The target is a DUF732 domain-containing protein from Mycobacteriaceae, possibly a single domain of it: MALLKTLTVCAALTTAAGALSAPAAADDALFVDMLDMVGISVGDSATAVAVGRGVCASLDSGQQLPAVVEQLSATHGITVEDASMVAGFSVAEYCDHHEGALKPG

The starting binder is a 115-residue nanobody: QVQLVESGGALVQPGGSLRLSCAASGFTSGPFAVRWYRQAPGKEREWVAGMVTKNGKTSYEDSVKGRFTISRDDARNTVYLQMNSLKPEDTAVYYCNVIGYGSYWGQGTQVTVSS

Computed backbone of the complex, before any changes:
Amino acid sequence: MALLKTLTVCAALTTAAGALSAPAAADDALFVDMLDMVGISVGDSATAVAVGRGVCASLDSGQQLPAVVEQLSATHGITVEDASMVAGFSVAEYCDHHEGALKPG
Amino acid sequence: QVQLVESGGALVQPGGSLRLSCAASGFTSGPFAVRWYRQAPGKEREWVAGMVTKNGKTSYEDSVKGRFTISRDDARNTVYLQMNSLKPEDTAVYYCNVIGYGSYWGQGTQVTVSS
């Protein structure tokens, strides 16, 4: 058995621990701002947040990311390229445990 | 596979300048956006600046507008944060954040602005 990799909470190295504590909380306003910056509209702010969380729900249910992207494209009348960005921002903001939902290369 | 290597943090005098770098590799598709965050002692991590890759549009937190500039070099897969007119309140660990399918973080680089 590989020996326990002790989680050493070393107070003297809290700056390194800061890197391990990357942002945990979702930021709805930043998510909406990112969509605005790319010029993608999926509705008002509340609708956009629901779309982003819906991407995560689909992935949680076992849908593959390419299928989720195609559904976004069809539902919102946006290109597959734009839908990929919506999916990427959604995963990043709301369910980063699906990091690399497309199989790694 | 995704790797982010941050550099450029240093101790500088108030009014000085620094350029932070974040070299990114290992993406199979994207990235869609790059962002800089910072965390000062005893404070929550805060967003500082962002750039979307589709069109290069940038956005900045109010306290850094006009002083900080995010830019990129696509040939080197590197993002920069040029920080001018630095103030003691800019003292923090600065983190690169890259958005692909998911969120990726560097380990941070320390910026200290002190006399």

The site is mostly helical. Target L30, M34, M37, V38, M85, F89 and A92 form a hydrophobic surface, accompanied by the acidic D33, E81, D82, E93, D96 and E99. Residues are numbered sequentially along each chain, not by an antibody scheme. Every structure and outcome here is computed, and none has been measured.

## Mutant 1: S59Y

Binder S59, in CDR2, rests against target M37. With tyrosine there, predicted affinity falls. The ring adds contacts with target L30 and M34, but binder V52 loses M37, and binder K54 loses its hydrogen bond to the target V38 backbone. The extra bulk probably unsettles the loop.

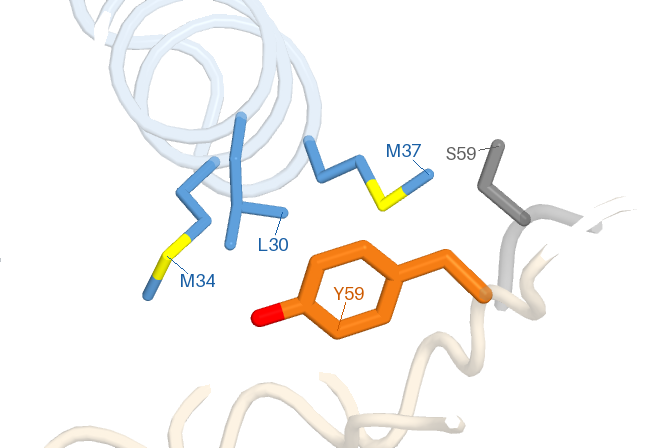
S59Y near target L30, M34 and M37, with the old side chain gray, the new one orange and target residues blue. Dashes in these pictures mark polar contacts in a single prediction; the text counts only contacts that most of the models share.

## Mutant 2: F32T+N55S

In CDR1, F32 covers target S84, M85, G88 and F89, while N55 in CDR2 hydrogen-bonds to the target M37 backbone. The mutant underperforms badly in silico and cannot be placed reliably on the target. Both side chains shrink, so lost hydrophobic cover, lost hydrogen bonding or both could be responsible.

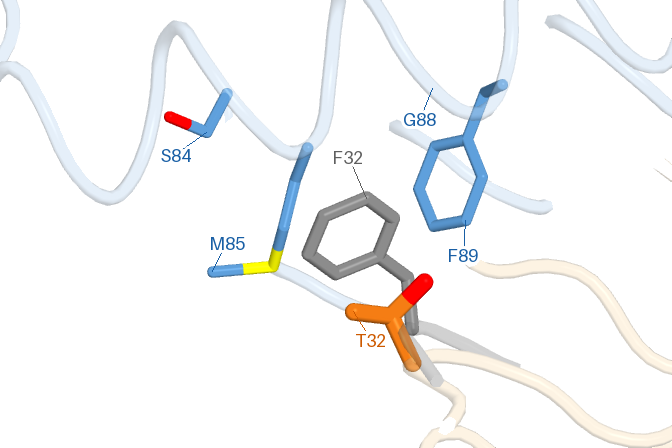
F32T laid onto the earlier pose, beside target S84, M85, G88 and F89.

## Mutant 3: V34M+I99V

Binder V34, in CDR1, has no consistent target contact, and I99 in CDR3 lies against target F89 and A92. Predicted affinity rises, and this mutant becomes the running best. V99 keeps both partners and adds target G88, while binder R35 loses touch with target M34. The new binder methionine makes no lasting contact. Valine may let the loop sit closer, but the edits cannot be credited separately.

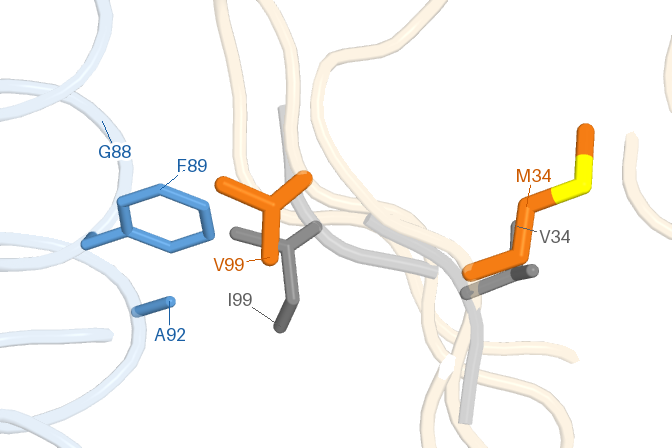
I99V and V34M, with target G88, F89 and A92.

## Mutant 4: R35T+K57S

Binder R35, in CDR1, forms a salt bridge with target E93, and K57 in CDR2 leans on target M37. The pair is predicted to be strongly deleterious, and no dependable binding mode emerges. Removing two long, positive side chains plausibly costs both reach and attraction to this acidic target.

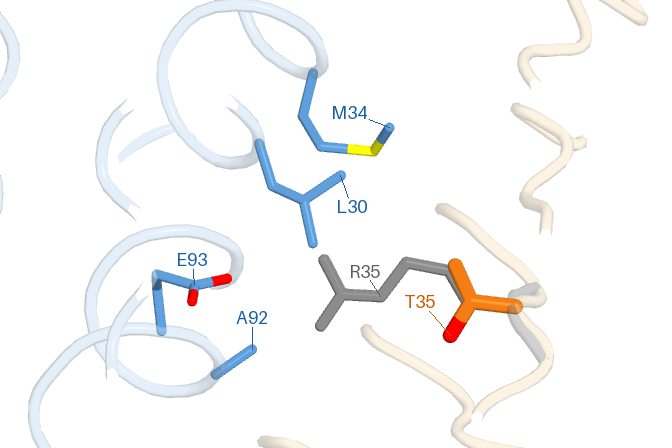
R35T laid onto the earlier pose, near target L30, M34, A92 and E93.

## Mutant 5: T58I+S59W

In CDR2, T58 grazes target M37, while S59 touches M37 and hydrogen-bonds to target D33. Predicted affinity falls sharply. I58 finds no regular partner, and W59 keeps M37 without the hydrogen bond. Binder R35 and Y37 gain contacts with target M34 and L30, respectively, but K54 lets go of target V38. As with tyrosine, a large ring at 59 may displace CDR2.

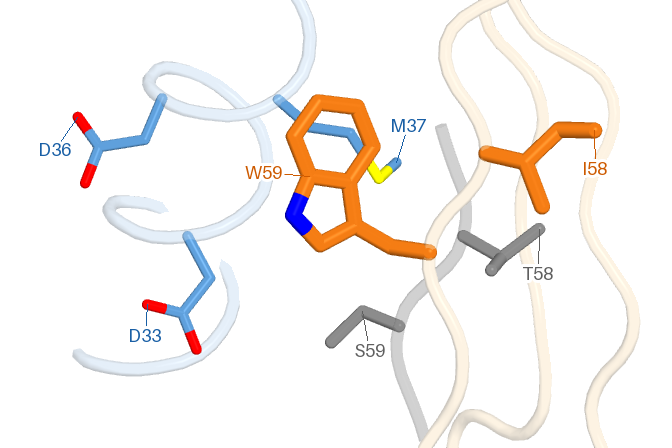
S59W and T58I, with target D33, D36 and M37.

## Mutant 6: F32V+G100Y

Binder F32 lies across target S84, M85 and F89, and G100 in CDR3 just brushes target G88. This mutant underperforms the running best by a wide margin in silico. V32 retains only M85, and Y100 merely skims target P104. The bridge from binder R35 to target E93 disappears, as does K54's packing against target V38. Valine seems too small to replace the ring, although tyrosine may also distort CDR3.

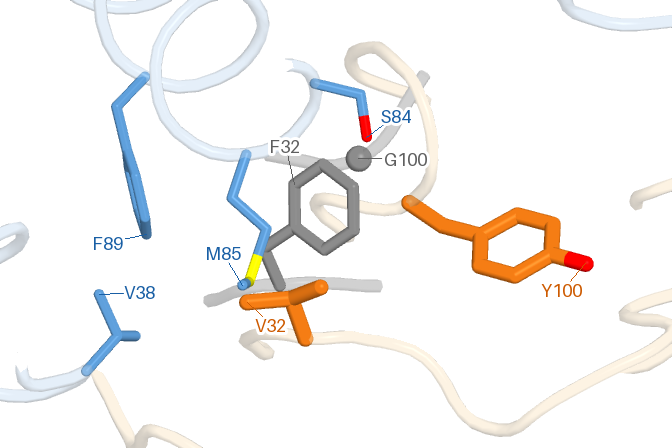
F32V and G100Y, with target V38, S84, M85 and F89.

## Mutant 7: V52L+G100F

V52, in CDR2, sits against target M37 and V38, while G100 has only its faint contact with target G88. Together the edits are predicted to be deleterious. L52 keeps the same partners, F100 reaches target K103 and P104, and binder V2, F27 and T28 also engage P104. However, binder R35 loses target E93 and K54 loses target V38. New contacts with the target's tail apparently fail to repay those lost on its helices.

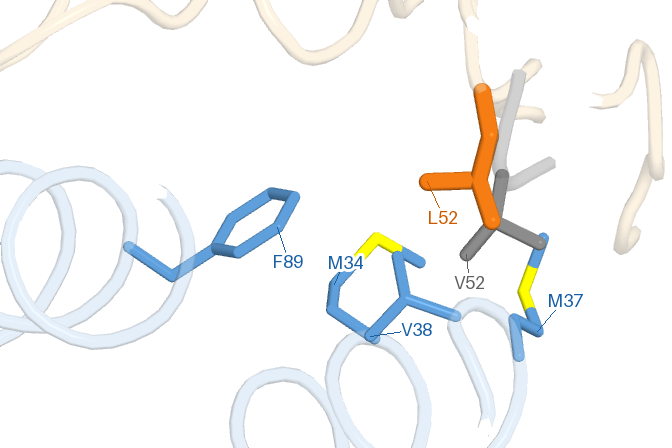
V52L beside target M34, M37, V38 and F89.

## Mutant 8: Y101V

Y101, in CDR3, contacts target S84 in the running best. The edit is predicted to be neutral and is not kept. The binder shifts, leaving V101 in glancing contact with target L65 and E99. The tyrosine ring therefore appears dispensable.

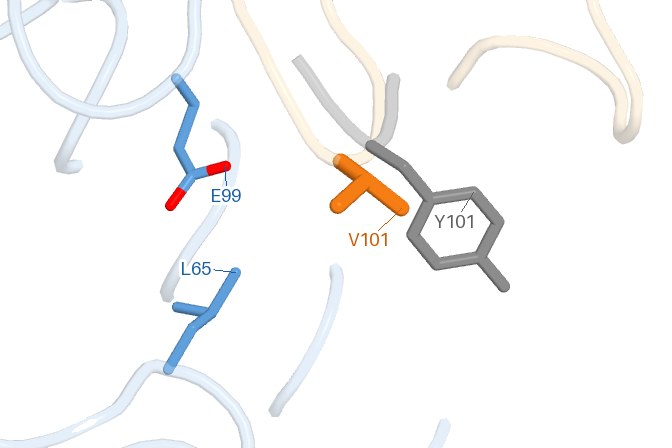
Y101V near target L65 and E99, with the old binder laid onto the new pose.

## Mutant 9: S59D+V99I

Binder S59 hydrogen-bonds to target D33 and touches M37, while V99 meets target G88, F89 and A92. Predicted affinity is essentially unchanged, so the running best stands. D59 keeps M37 but brings a like charge close to D33. I99 retains valine's partners, and binder R35 regains target M34. Unless opposing effects cancel, both edits are tolerated, which cautions against crediting valine for the gain in mutant 3.

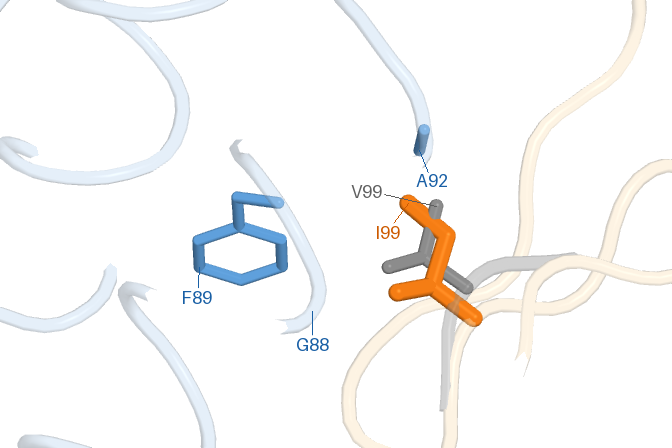
V99I against target G88, F89 and A92.

## Mutant 10: F32L+S103A

F32 spans target S84, M85 and F89. In CDR3, S103 touches target A92 and hydrogen-bonds to target D96. The mutant underperforms in silico. L32 exchanges S84 for target G88, and A103 keeps A92 but has no hydroxyl for D96. Either the loss of the flat ring or the reduced hold at 103 could explain the decline.

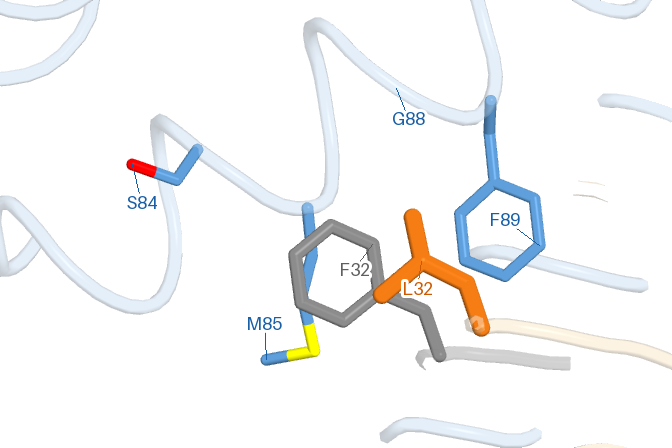
F32L against target S84, M85, G88 and F89.

## Mutant 11: G30P+K54R

Binder G30, in CDR1, has no persistent target contact. K54 touches target V38, hydrogen-bonds to its backbone and forms a salt bridge with target D82. The combination is predicted to be beneficial and becomes the running best. R54 preserves these interactions and adds a bridge to target E81, although binder R35 loses target E93. Arginine's broad charged group probably suits the adjacent carboxylates. P30 makes no regular contact but may stiffen CDR1, so the credit is unresolved.

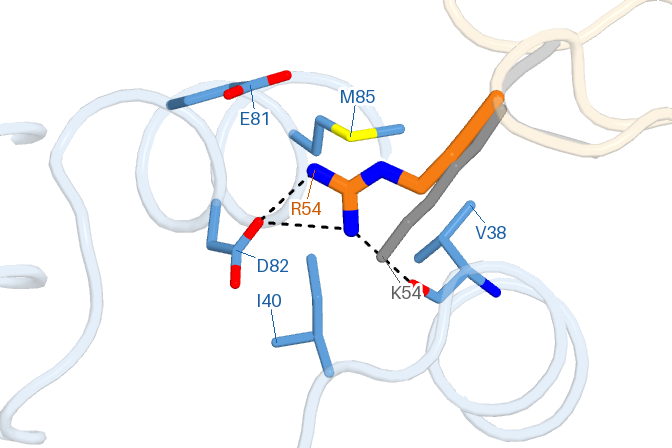
K54R among target V38, I40, E81, D82 and M85.

## Mutant 12: R35L+V99M

Binder R35 now only skirts target L30, M34, A92 and E93, while V99 rests on target F89 and A92. Predicted affinity falls steeply, and the complex has no reliable arrangement. Leucine removes a charge near E93, and methionine may be too long for the space beside F89. Either could be at fault.

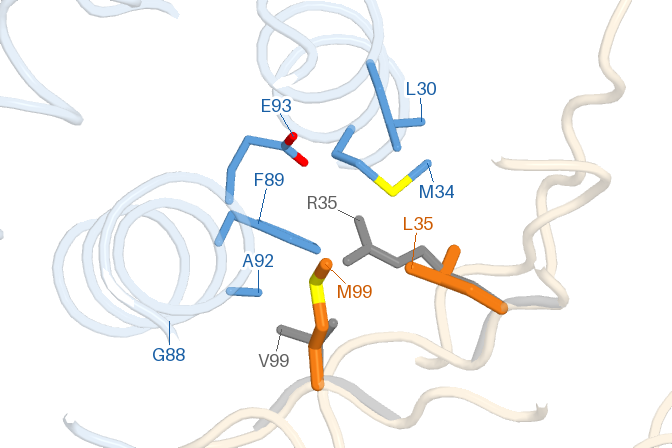
V99M and R35L laid onto the earlier pose, with target L30, M34, G88, F89, A92 and E93.

## Mutant 13: A33G+V52H

Binder A33, in CDR1, touches target F89, and V52 meets target M37 and V38. These edits are predicted to be severely deleterious, leaving the binder's placement uncertain. Glycine removes a methyl group from beside F89, while histidine brings a larger, polar ring to a hydrophobic patch. Both changes plausibly spoil the fit.

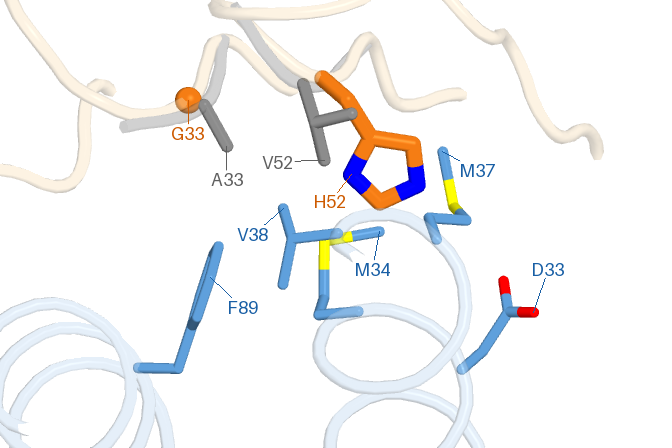
V52H and A33G laid onto the earlier pose, with target D33, M34, M37, V38 and F89.

## Mutant 14: R54G+G100L

Binder R54 engages target V38, E81 and D82, whereas G100 lightly touches target G88. In silico, the mutant underperforms. G54 holds none of arginine's contacts, and L100 still only grazes G88, though binder G102 gains a backbone hydrogen bond to it. The lost interactions at 54 are the likeliest cause, with leucine's share unknown.

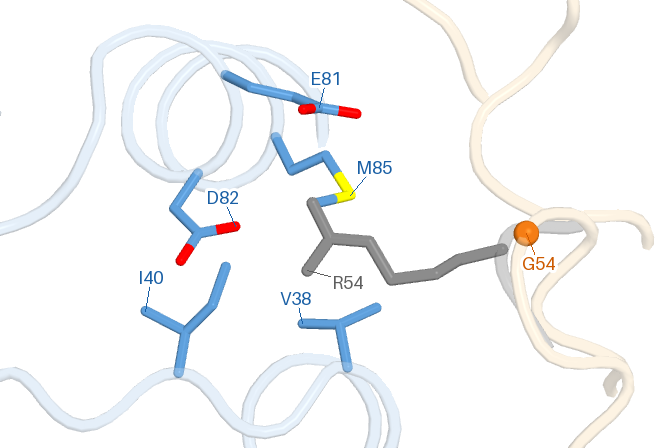
R54G near target V38, I40, E81, D82 and M85.

## Mutant 15: V99D

Binder V99 nestles against target F89 and A92. Aspartate makes predicted affinity fall drastically, and no trustworthy complex is found. Because this edit stands alone, the effect belongs to position 99. Burying a carboxylate against nonpolar side chains, near target E93, is probably very costly.

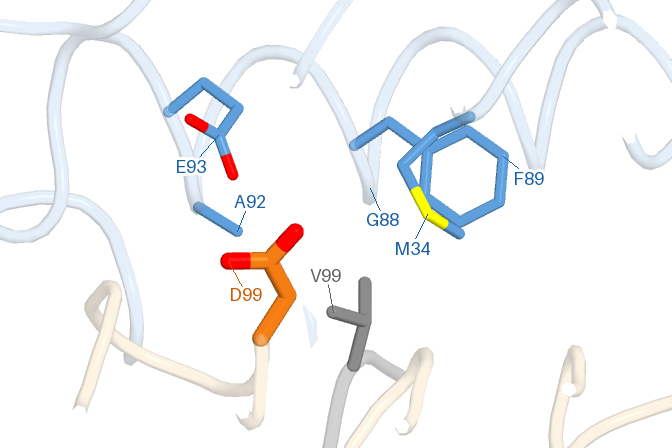
V99D laid onto the earlier pose, with target M34, G88, F89, A92 and E93.

## Mutant 16: T58H

Binder T58 makes only marginal contact with target M37. Histidine is predicted to be neutral and is not carried forward. H58 is just as peripheral, which likely explains the tolerance. Binder R35 recovers its bridge to target E93 without evident benefit.

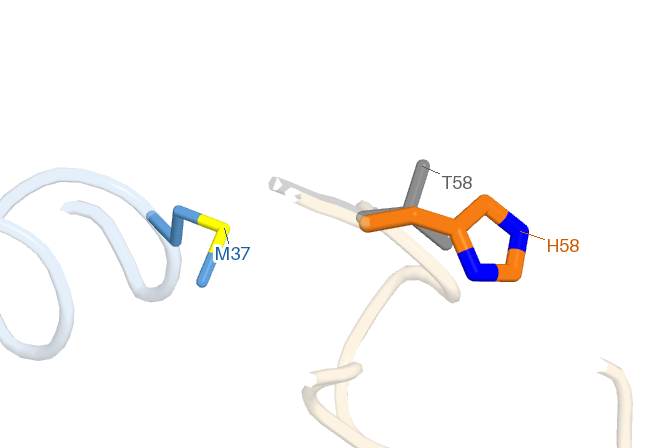
T58H beside target M37.

## Mutant 17: S59W

Tryptophan now replaces S59 alone, removing the hydroxyl that bonds to target D33 beside M37. The mutant underperforms the running best in silico. W59 reaches target L30, M34 and M37, but the hydrogen bond is gone and the binder shifts. Since the smaller aspartate appears tolerated, bulk is a likelier problem than the missing bond alone.

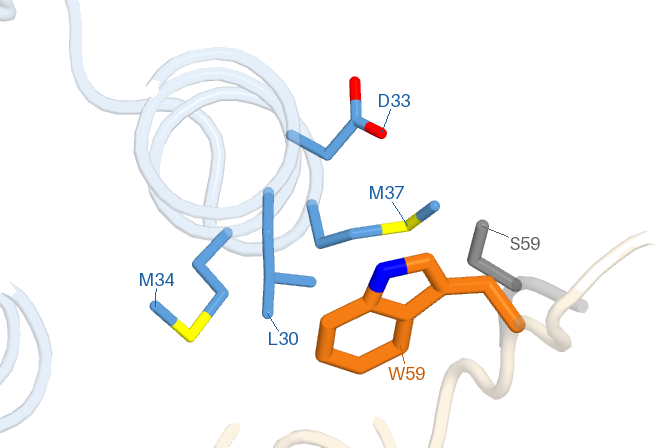
S59W with target L30, D33, M34 and M37.

## Mutant 18: V52I+R54W

V52 contacts target M37 and V38, and R54 ties the target V38 backbone to the acidic E81 and D82. The pair is predicted to be highly deleterious, with no convincing docking arrangement. Tryptophan cannot form arginine's salt bridges and may crowd the site, although the larger isoleucine could contribute too.

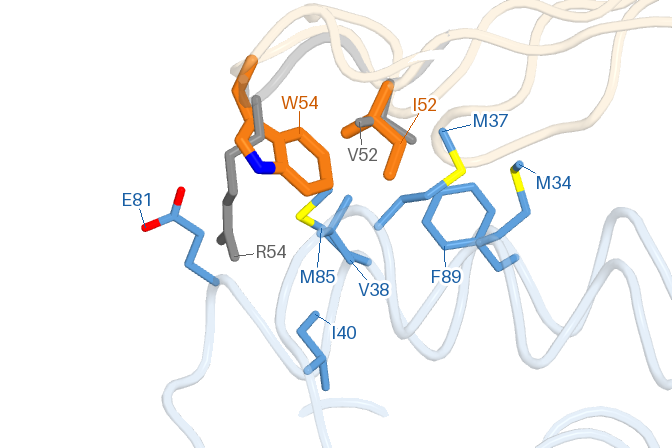
R54W and V52I laid onto the earlier pose, with target M34, M37, V38, I40, E81, M85 and F89.

## Mutant 19: S103L

Binder S103 touches target A92 and hydrogen-bonds to target D96. With leucine, the mutant outperforms the running best in silico and replaces it. L103 gives up the bond but lies against target A92, D96 and E99, and binder R35 again bridges to target E93. Packing is lost between binder F32 and target G88, R54 and target V38, and Y101 and target P104. Leucine's broader cover, which alanine could not offer, probably outweighs an exposed hydrogen bond.

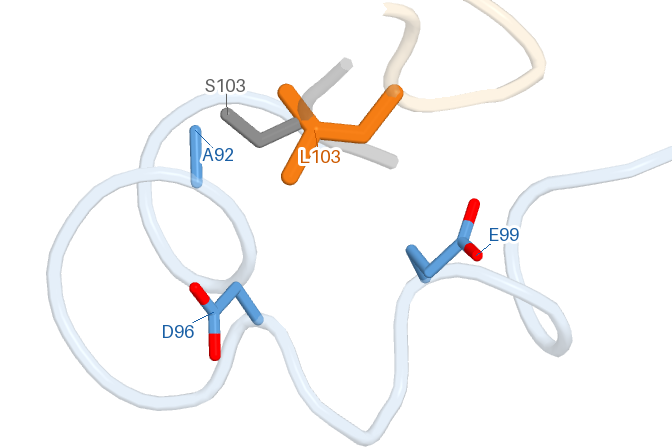
S103L against target A92, D96 and E99.

## The design and its target

The best design overall carries G30P+V34M+K54R+I99V+S103L. It far outperforms the starting binder in silico, and its interface is predicted with confidence.

Its sequence is: QVQLVESGGALVQPGGSLRLSCAASGFTSPPFAMRWYRQAPGKEREWVAGMVTRNGKTSYEDSVKGRFTISRDDARNTVYLQMNSLKPEDTAVYYCNVVGYGLYWGQGTQVTVSS

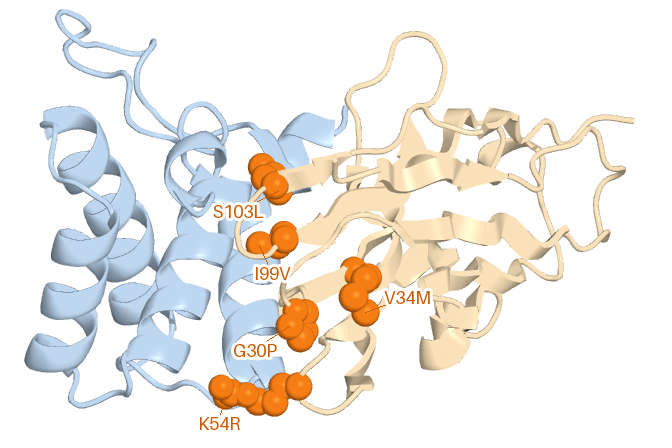
The final complex, with the target pale blue, the binder pale orange and side chains that differ from the start as orange spheres.

The predictions favor a close-fitting hydrophobic center: binder F32 over target S84, M85 and F89, A33 against F89, V52 against M37 and V38, and framework W47 against L30. Binder position 99 suits valine or isoleucine beside target G88, F89 and A92, and 103 suits leucine along A92, D96 and E99.

Around this center, they favor arginine at binder 54 for target E81, D82 and the V38 backbone, with N55 and K57 retained beside target M37 and a small polar residue at 59 near D33. Binder R35 also seems worth keeping, although its bridge to target E93 comes and goes. Positions 58 and 101 appear more forgiving.

The clearest things to avoid are aspartate at binder 99 and large aromatic rings at 59. Shrinking F32, replacing R35 or V52, removing the charge at 54 and enlarging G100 are also disfavored, but only on the evidence of paired edits.